The starting design was an antibody Fv set against helices and loops of the hybrid sensory histidine kinase BarA from Methanothrix.

Target sequence, possibly a single domain: MPTRSKLNILLAEDNPVNQMTALIILKKLGYRADTANNGHEVLLALEDHPYDLVLMDIQMPEMDGIEATKIIRKRWPQGPKIIVVTAFDPEICRDLCYEVGADDFLNKPVKPEELDAAIERSMGEVFKAVS

Starting design: VH: QITLKESGPTLVKPTQTLTLTCTVSGFSLTDYSVHWIRQPPGKALEWLGVISHSGKTFYNAAFMSRLTITKDNSKNQVVLTMNNMDPVDTATYYCARRRYGSFSLAYWGQGTLVTVSS VL: DIQMTQSPSSLSASVGDRVTITCKASQDVGFYLAWYQQKPGKAPKLLIYDRNKLQTGVPDRFSGSGYGTDFTFTISSLQPEDIATYFCQQMYGNRWTFGQGTKLEIK

The two are predicted to dock like this:
Amino acid sequence: MPTRSKLNILLAEDNPVNQMTALIILKKLGYRADTANNGHEVLLALEDHPYDLVLMDIQMPEMDGIEATKIIRKRWPQGPKIIVVTAFDPEICRDLCYEVGADDFLNKPVKPEELDAAIERSMGEVFKAVS
Amino acid sequence: QITLKESGPTLVKPTQTLTLTCTVSGFSLTDYSVHWIRQPPGKALEWLGVISHSGKTFYNAAFMSRLTITKDNSKNQVVLTMNNMDPVDTATYYCARRRYGSFSLAYWGQGTLVTVSS
Amino acid sequence: DIQMTQSPSSLSASVGDRVTITCKASQDVGFYLAWYQQKPGKAPKLLIYDRNKLQTGVPDRFSGSGYGTDFTFTISSLQPEDIATYFCQQMYGNRWTFGQGTKLEIK
């Protein structure tokens, strides 16, 4: 798990229970993450620290994950991978998420195996470079 | 240029099945959901349902027993079927698609008036 | 289903007046709310998306605000071409609903 602990992950989630649940799942999978509570905090974090991956909830106060994703792709075209994690029905929301620049999509509640698979799909190049 | 256009019969008799086709251009049905909305004359807009990019459907509960939405991606067509038409179903029927970056419906067909009478 | 209630159902105003229309959702819809203008015989036209963002090509006299259950649509200075019916729509989840509409006329 040393390779996984080197990934710089930002978890954007405003609900404290969902945030804690996601951090526990990530830790069990060998990852660590910093947190942001809305899209504006995601942008501030990216200005201060490079991240490999953002786990982005759509429904957040002040600036939602859709708007944050648009801004990230405009400001950092080669920026972090973005996996959207949301309770919205994926059949309604997935096309919008990909249109604005998300790399992958997960529906809540997130199972550990699904999260791990999505991270591996998005970060495959990074995992290869470390090995 | 994104366009949507409704076509089908303008007159149906009570109890008949209505079939309307929405023909789209300027985008792929594998990339966007398409919605159906109707408006009885002089009344409010009523959302009927949506067919997703993958072909899954969600319907207004008031209509779901009579309503089917299907599509043919290669023909750029979305089809509304509504069974057991009644005079209260007289309305203008629209298909619509969301804008870039929002769920909001930016692209509408011109609509087709369907009259249900004997 | 989430019900959307607009107020008023109709109103008359003079050119240059400030016009305000409200929309109340029966449940929290966050900021997933749009406003549409509809002129007689025409399809609805999107004016405001995501509660307060102006659609491309829409004059800035139109604005929106609100969050959750209470939303407001404003025309800052009414123009003759603004005669229309206005609808709100919530886009939360996978079952969407429109308000009943507000008919706006010029005195």
């Amino acid at each position: 798990m040393p390779t996984r602990s080197k990934l710089n992950i930002l978890l954007a989630e405003d609900n404290p229970v969902n945030q804690m649940t996601a951090l526990i799942i990530l830790k069990k999978l060998g990852y660590r993450a910093d947190t942001a509570n809305n899209g504006h905090e995601v942008l501030l974090a990216l200005e201060d620290h490079p991240y490999d991956l953002v786990l982005m909830d759509i429904q957040m106060p002040e600036m939602d994950g859709i708007e944050a994703t648009k801004i990230i792709r405009k400001r950092w075209p080669q920026g972090p991978k973005i996996i959207v994690v949301t309770a919205f029905d994926p059949e309604i929301c997935r096309d919008l998420c990909y249109e604005v620049g998300a790399d992958d999509f997960l529906n809540k509640p997130v199972k550990p195996e699904e999260l791990d698979a999505a991270i591996e799909r998005s970060m495959g190049e990074v995992f290869k470079a470390v090995s | 240029q994104i366009t949507l256009k409704e076509s089908g019969p303008t007159l149906v008799k009570p109890t008949q099945t209505l079939t309307l086709t929405c023909t789209v251009s300027g985008f792929s049905l594998t990339d966007y959901s398409v919605h159906w909305i109707r408006q009885p004359p002089g009344k409010a807009l009523e959302w009927l349902g949506v067919i997703s990019h993958s072909g899954k459907t969600f319907y207004n509960a008031a209509f779901m027993s009579r309503l089917t939405i299907t599509k043919d991606n290669s023909k750029n067509q979305v089809v509304l079927t509504m069974n057991n038409m009644d005079p209260v179903d007289t309305a203008t029927y629209y298909c619509a698609r969301r804008r870039y970056g929002s769920f909001s419906l930016a692209y509408w067909g011109q609509g087709t008036l369907v009259t249900v009478s004997s | 289903d989430i019900q959307m209630t607009q107020s008023p159902s109709s109103l008359s105003a003079s050119v240059g007046d400030r016009v305000t229309i409200t929309c109340k959702a029966s449940q929290d819809v966050g900021f997933y709310l749009a406003w549409y203008q509809q002129k007689p015989g025409k399809a609805p036209k999107l004016l405001i998306y995501d509660r307060n963002k102006l659609q491309t090509g829409v004059p800035d006299r139109f604005s929106g605000s609100g969050y959750g259950t209470d939303f407001t649509f404003t025309i800052s200075s009414l123009q003759p071409e603004d005669i229309a019916t206005y609808f709100c729509q919530q886009m939360y989840g996978n079952r969407w609903t429109f308000g009943q509409g507000t008919k706006l006329e010029i005195k």

Numbering is sequential along each chain. Antibody residues are marked heavy or light, and the rest belong to the target.

The heavy chain covered a hydrophobic patch formed by Phe88, Ile92 and Leu96, along with the acidic Asp89, Glu91, Asp95 and Glu99. The light chain shared that patch and reached across to Gln59, Asp64 and Glu67. All structures and binding changes here were computed, not measured.

## Trial 1: Two tyrosines

Heavy Tyr100Phe and light Tyr32Asp together were predicted to impair binding severely. Heavy Tyr100 had rested against Glu99, while light Tyr32 had touched Gln59 and Phe88 and hydrogen-bonded to Asp64. The variant could not be placed reliably, so repulsion between the new aspartate and target Asp64 was only a possible cause.

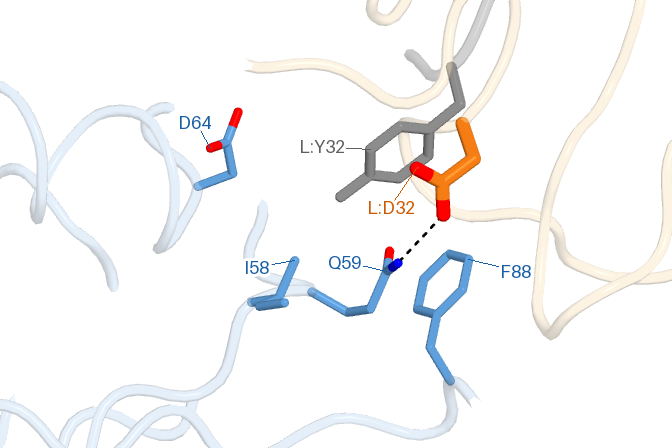
Light Tyr32Asp, with the old side chain gray, the new one orange, and target Ile58, Gln59, Asp64 and Phe88 blue. Dashes in these pictures mark polar contacts in a single prediction; only those that persist from model to model count as bonds in the text.

## Trial 2: Leucine at light 32

With light Tyr32Leu, predicted affinity increased over the start, making this variant the current lead. Leucine gave up the hydrogen bond to Asp64 but stayed against Gln59 and Phe88. The backbones of light Val29 and light Phe31 gained hydrogen bonds to Gln59, and light Phe31 reached Ile58. A smaller side chain may have let the loop settle closer.

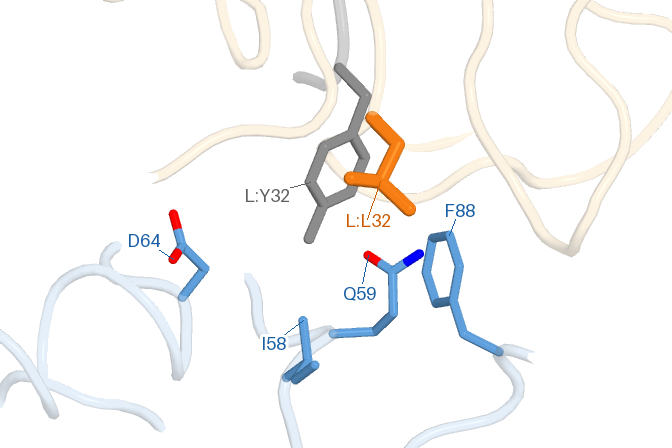
Light Tyr32Leu beside target Ile58, Gln59, Asp64 and Phe88.

## Trial 3: Tryptophan at light 32

Light Leu32Trp was computed to be strongly unfavorable. No dependable pose emerged, but the bulky indole plausibly did not fit where leucine had met Gln59 and Phe88. Leucine stayed.

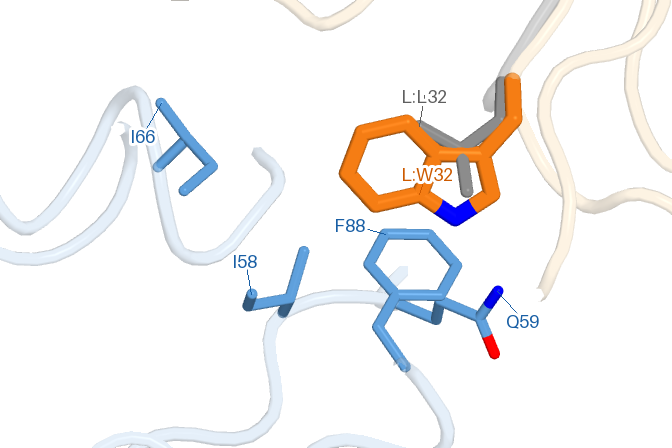
Light Leu32Trp with target Ile58, Gln59, Ile66 and Phe88.

## Trial 4: Across the heavy loops

Combining heavy Ser33His, heavy Ser52Gln and heavy Arg98Tyr sharply decreased predicted affinity. In the current lead, heavy Ser33 grazed Ile92 and Asp95, heavy Ser52 touched Glu91, and heavy Arg98 lay on Leu96 while forming salt bridges with Asp95 and Glu99. Lost charge or added bulk could have been responsible, though there was no trustworthy pose to inspect.

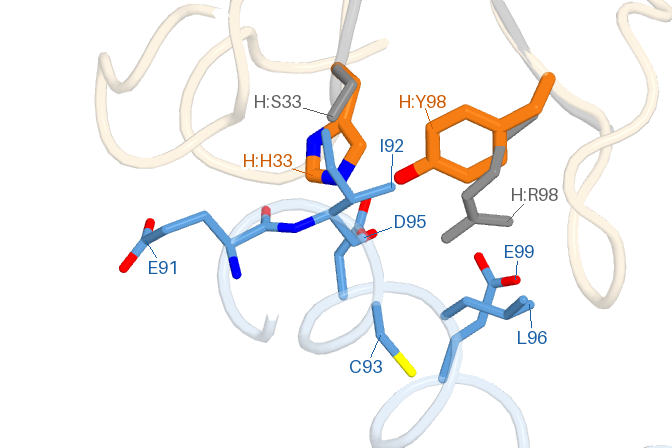
Heavy Arg98Tyr and heavy Ser33His, overlaid on the earlier design's pose, near target Ile92, Asp95, Leu96 and Glu99.

## Trial 5: Heavy 98 and 103

Heavy Arg98Asn with heavy Phe103Leu was predicted to impair binding greatly. Neutral asparagine could not replace the arginine's salt bridges, and leucine offered less surface than the ring that had covered Phe88, Ile92, Cys93 and Leu96. The new arrangement was uncertain, and the two effects could not be separated.

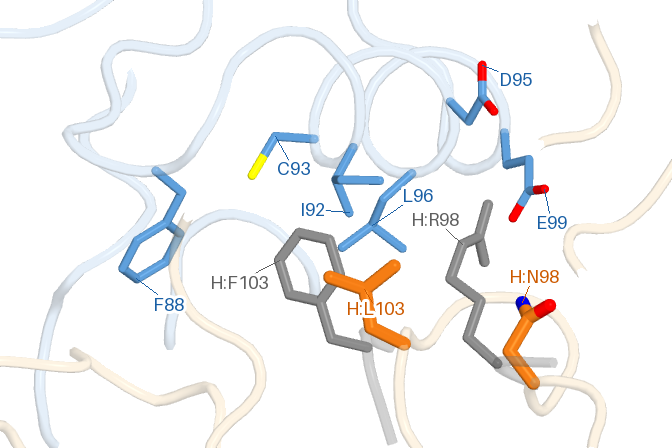
Heavy Phe103Leu and heavy Arg98Asn among target Phe88, Ile92, Asp95, Leu96 and Glu99.

## Trial 6: Leucine at heavy 33

Heavy Ser33Leu produced a large increase in predicted affinity and was carried forward. Where serine had only brushed Ile92 and Asp95, leucine packed against Ile92, and light Asn94 also came into contact with that residue. The longer, nonpolar side chain probably filled a gap beside the hydrophobic patch.

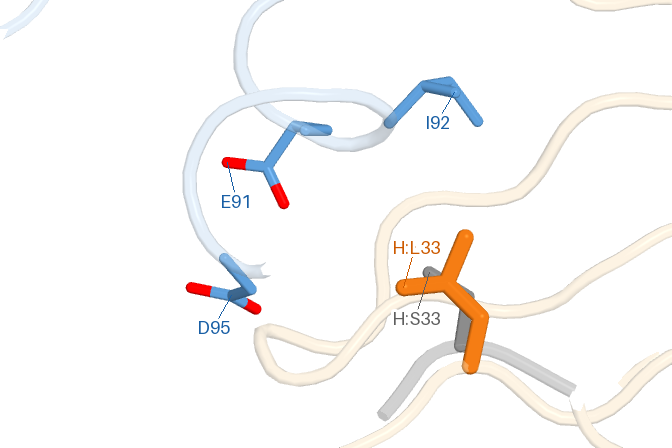
Heavy Ser33Leu with target Glu91, Ile92 and Asp95.

## Trial 7: Aspartate at heavy 54

Heavy Ser54Asp was computed to be unfavorable. Serine had hydrogen-bonded to Glu91, whereas aspartate put a negative charge beside that carboxylate, a likely source of repulsion. Light Asn94 and light Trp96 also lost contact with Ile92.

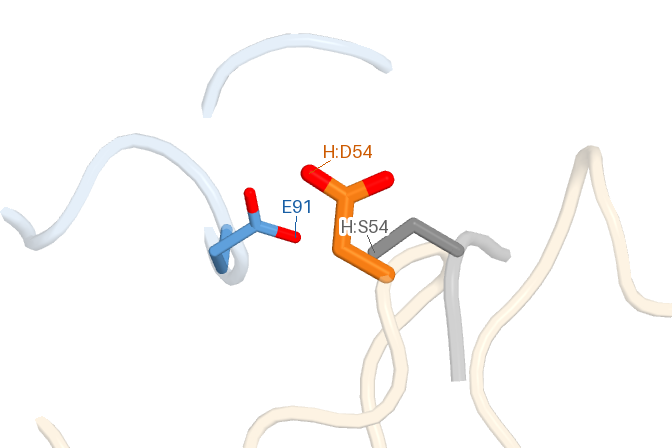
Heavy Ser54Asp next to target Glu91.

## Trial 8: Heavy 54 and 101

When heavy Ser54Asp was paired with heavy Gly101Ile, predicted affinity decreased steeply. The aspartate found a salt bridge to target Arg94 but remained close to Glu91. Isoleucine touched Lys70 and Val100 and kept glycine's backbone hydrogen bond to Glu99, but not the one to Lys70. Light Lys53 also lost its salt bridge to Glu67. Since the pair fared worse than aspartate alone, isoleucine appeared to add its own cost.

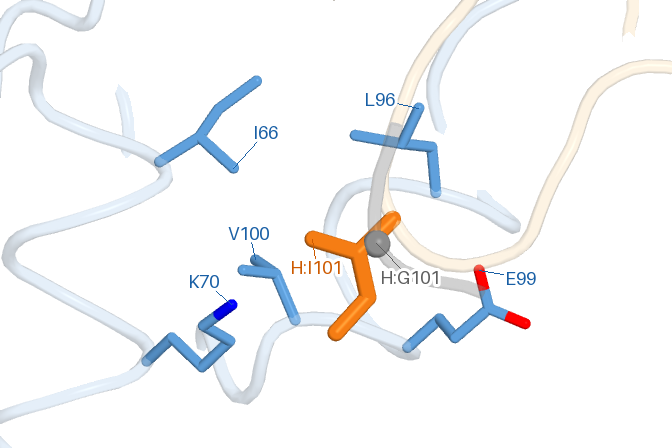
Heavy Gly101Ile near target Lys70, Glu99 and Val100.

## Trial 9: Light 30 and 92

Light Gly30Ser and light Tyr92Asn were jointly predicted to improve binding, and both entered the current lead. Serine sat against Gln59, which glycine had hardly reached, and asparagine replaced tyrosine's packing on Gln59 with a hydrogen bond. Small polar groups seemed to suit this glutamine's amide, although neither substitution was tested alone.

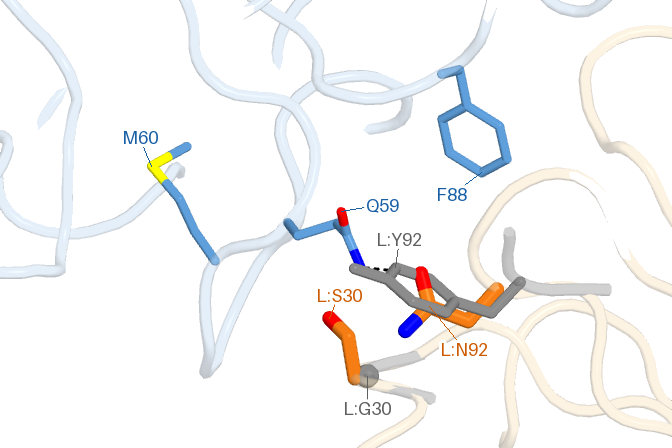
Light Tyr92Asn and light Gly30Ser around target Gln59, Met60 and Phe88.

## Trial 10: Substitutions in both chains

The combination of heavy Phe58Tyr, heavy Phe103Leu and light Val29Ile was computed to be favorable, and all three were kept. Tyrosine retained the ring's contacts with Glu91 and Ile92 and added a hydrogen bond to Asp89, which also gained one from light Asn94. Leucine held Phe88, Ile92 and Leu96 but left Cys93. Neither residue at light 29 made a consistent target contact.

The gain came even though heavy His53 left Arg94, and salt bridges broke between heavy Lys56 and Asp89 and between heavy Arg98 and Asp95. No single substitution could be credited, but the tolerance of heavy Leu103 hinted that losing the arginine had been the problem in trial 5.

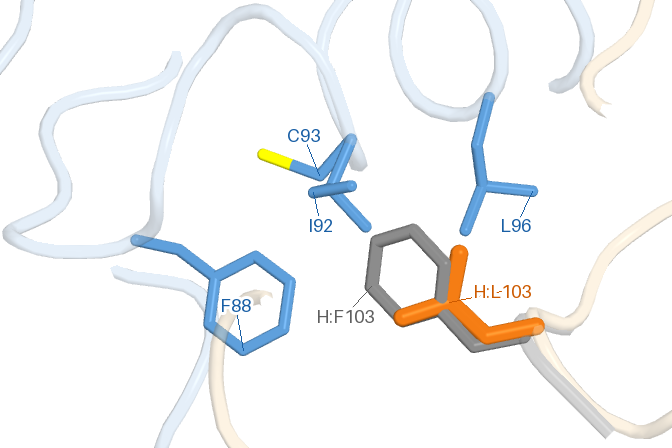
Heavy Phe103Leu with target Phe88, Ile92, Cys93 and Leu96.

## Trial 11: Two new charges

Heavy Tyr58Lys plus light Ser30Asp markedly decreased predicted affinity. Lysine formed a salt bridge with Asp89 and still touched Ile92, but no longer Glu91. Aspartate stayed against Gln59 and added a hydrogen bond. Light Trp96 regained Ile92, while light Leu32 lost Gln59 and light Asn94 lost its bond to Asp89. Those losses, and the cost of stripping water from charged groups, may have outweighed the gains.

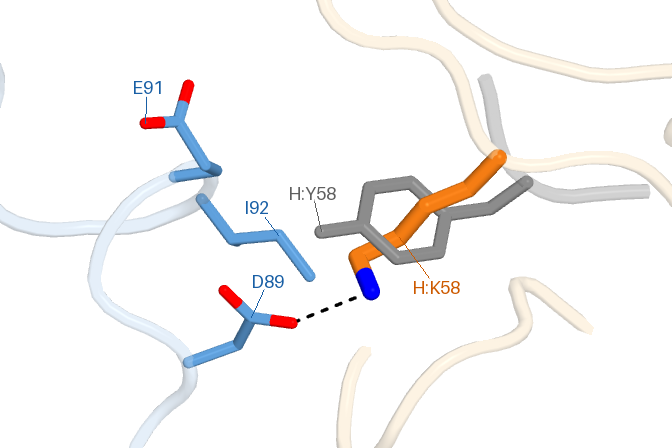
Heavy Tyr58Lys facing target Asp89, Glu91 and Ile92.

## Trial 12: Arginine at heavy 58

On its own, heavy Tyr58Arg was predicted to impair binding. Arginine exchanged the hydrogen bond to Asp89 for a salt bridge and abandoned Glu91 and Ile92. Light Asn94 also slipped off Ile92, though heavy His53 picked up Asp95. The ring's packing was apparently worth more here than a complementary charge.

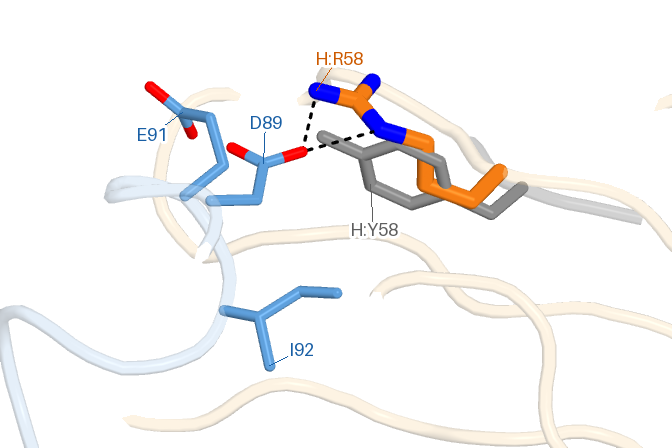
Heavy Tyr58Arg beside target Asp89, Glu91 and Ile92.

## Trial 13: Heavy 101 and light 31

Heavy Gly101Ile with light Phe31His was computed to be highly unfavorable. Histidine kept phenylalanine's contacts with Ile58, Gln59 and Asp64, and isoleucine again traded the backbone bond to Lys70 for packing on Lys70 and Val100. New contacts formed elsewhere with Arg94, Asp89 and Gln59, so contacts alone explained the large drop poorly. The heavy loop may need glycine's backbone freedom.

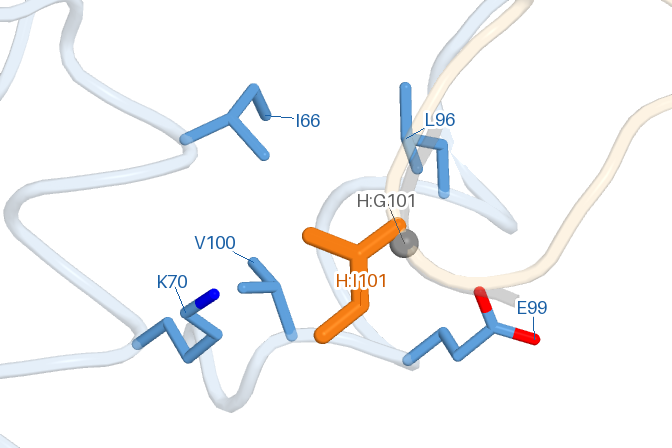
Heavy Gly101Ile among target Ile66, Lys70, Leu96, Glu99 and Val100.

## Trial 14: Heavy 98 and light 93

With heavy Arg98Gly and light Gly93Met, predicted affinity decreased substantially. Removing the arginine erased its packing on Leu96 and its salt bridge to Glu99. Methionine merely skimmed Phe88, where glycine had grazed both Phe88 and Ile92. Hydrogen bonds from heavy Tyr32 to Glu99, heavy Gly101 to Lys70 and light Asn94 to Asp89 also disappeared, and new contacts with Asp89 and Met60 evidently did not compensate.

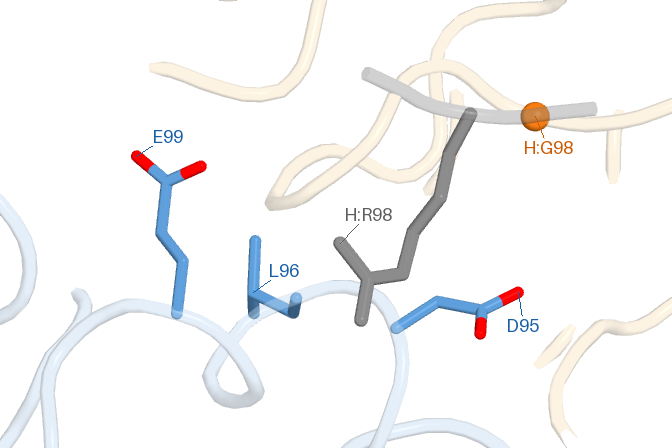
Heavy Arg98Gly with target Asp95, Leu96 and Glu99.

## What the predictions favor

The best design came from trial 10, with predicted affinity far above the start. It carried heavy Ser33Leu, Phe58Tyr and Phe103Leu, and light Val29Ile, Gly30Ser, Tyr32Leu and Tyr92Asn.

Final design: VH: QITLKESGPTLVKPTQTLTLTCTVSGFSLTDYLVHWIRQPPGKALEWLGVISHSGKTYYNAAFMSRLTITKDNSKNQVVLTMNNMDPVDTATYYCARRRYGSLSLAYWGQGTLVTVSS VL: DIQMTQSPSSLSASVGDRVTITCKASQDISFLLAWYQQKPGKAPKLLIYDRNKLQTGVPDRFSGSGYGTDFTFTISSLQPEDIATYFCQQMNGNRWTFGQGTKLEIK

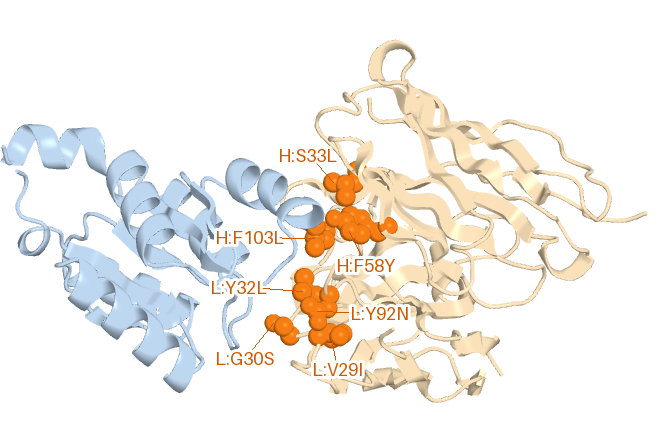
The final complex, with the target pale blue, the antibody pale orange and side chains that differ from the start as orange spheres.

The predictions favor nonpolar cover for target Phe88, Ile92 and Leu96, supplied by leucines at heavy 33, light 32 and heavy 103. Only the first two were supported by single substitutions. Along the acidic rim, they favor tyrosine at heavy 58 for packing and a hydrogen bond to Asp89, neutral serine at heavy 54 beside Glu91, and arginine at heavy 98 paired with Glu99. Glycine suits heavy 101, and small polar residues at light 30 and 92 suit Gln59. The preferences at heavy 98, heavy 101 and those two light positions rest on combined substitutions.

The models argue against a bulky ring at light 32, a negative charge beside Glu91, and probably any loss of heavy Arg98 or heavy Gly101. Even on this acidic surface, trading the well-packed ring at heavy 58 for a salt bridge is predicted to impair binding.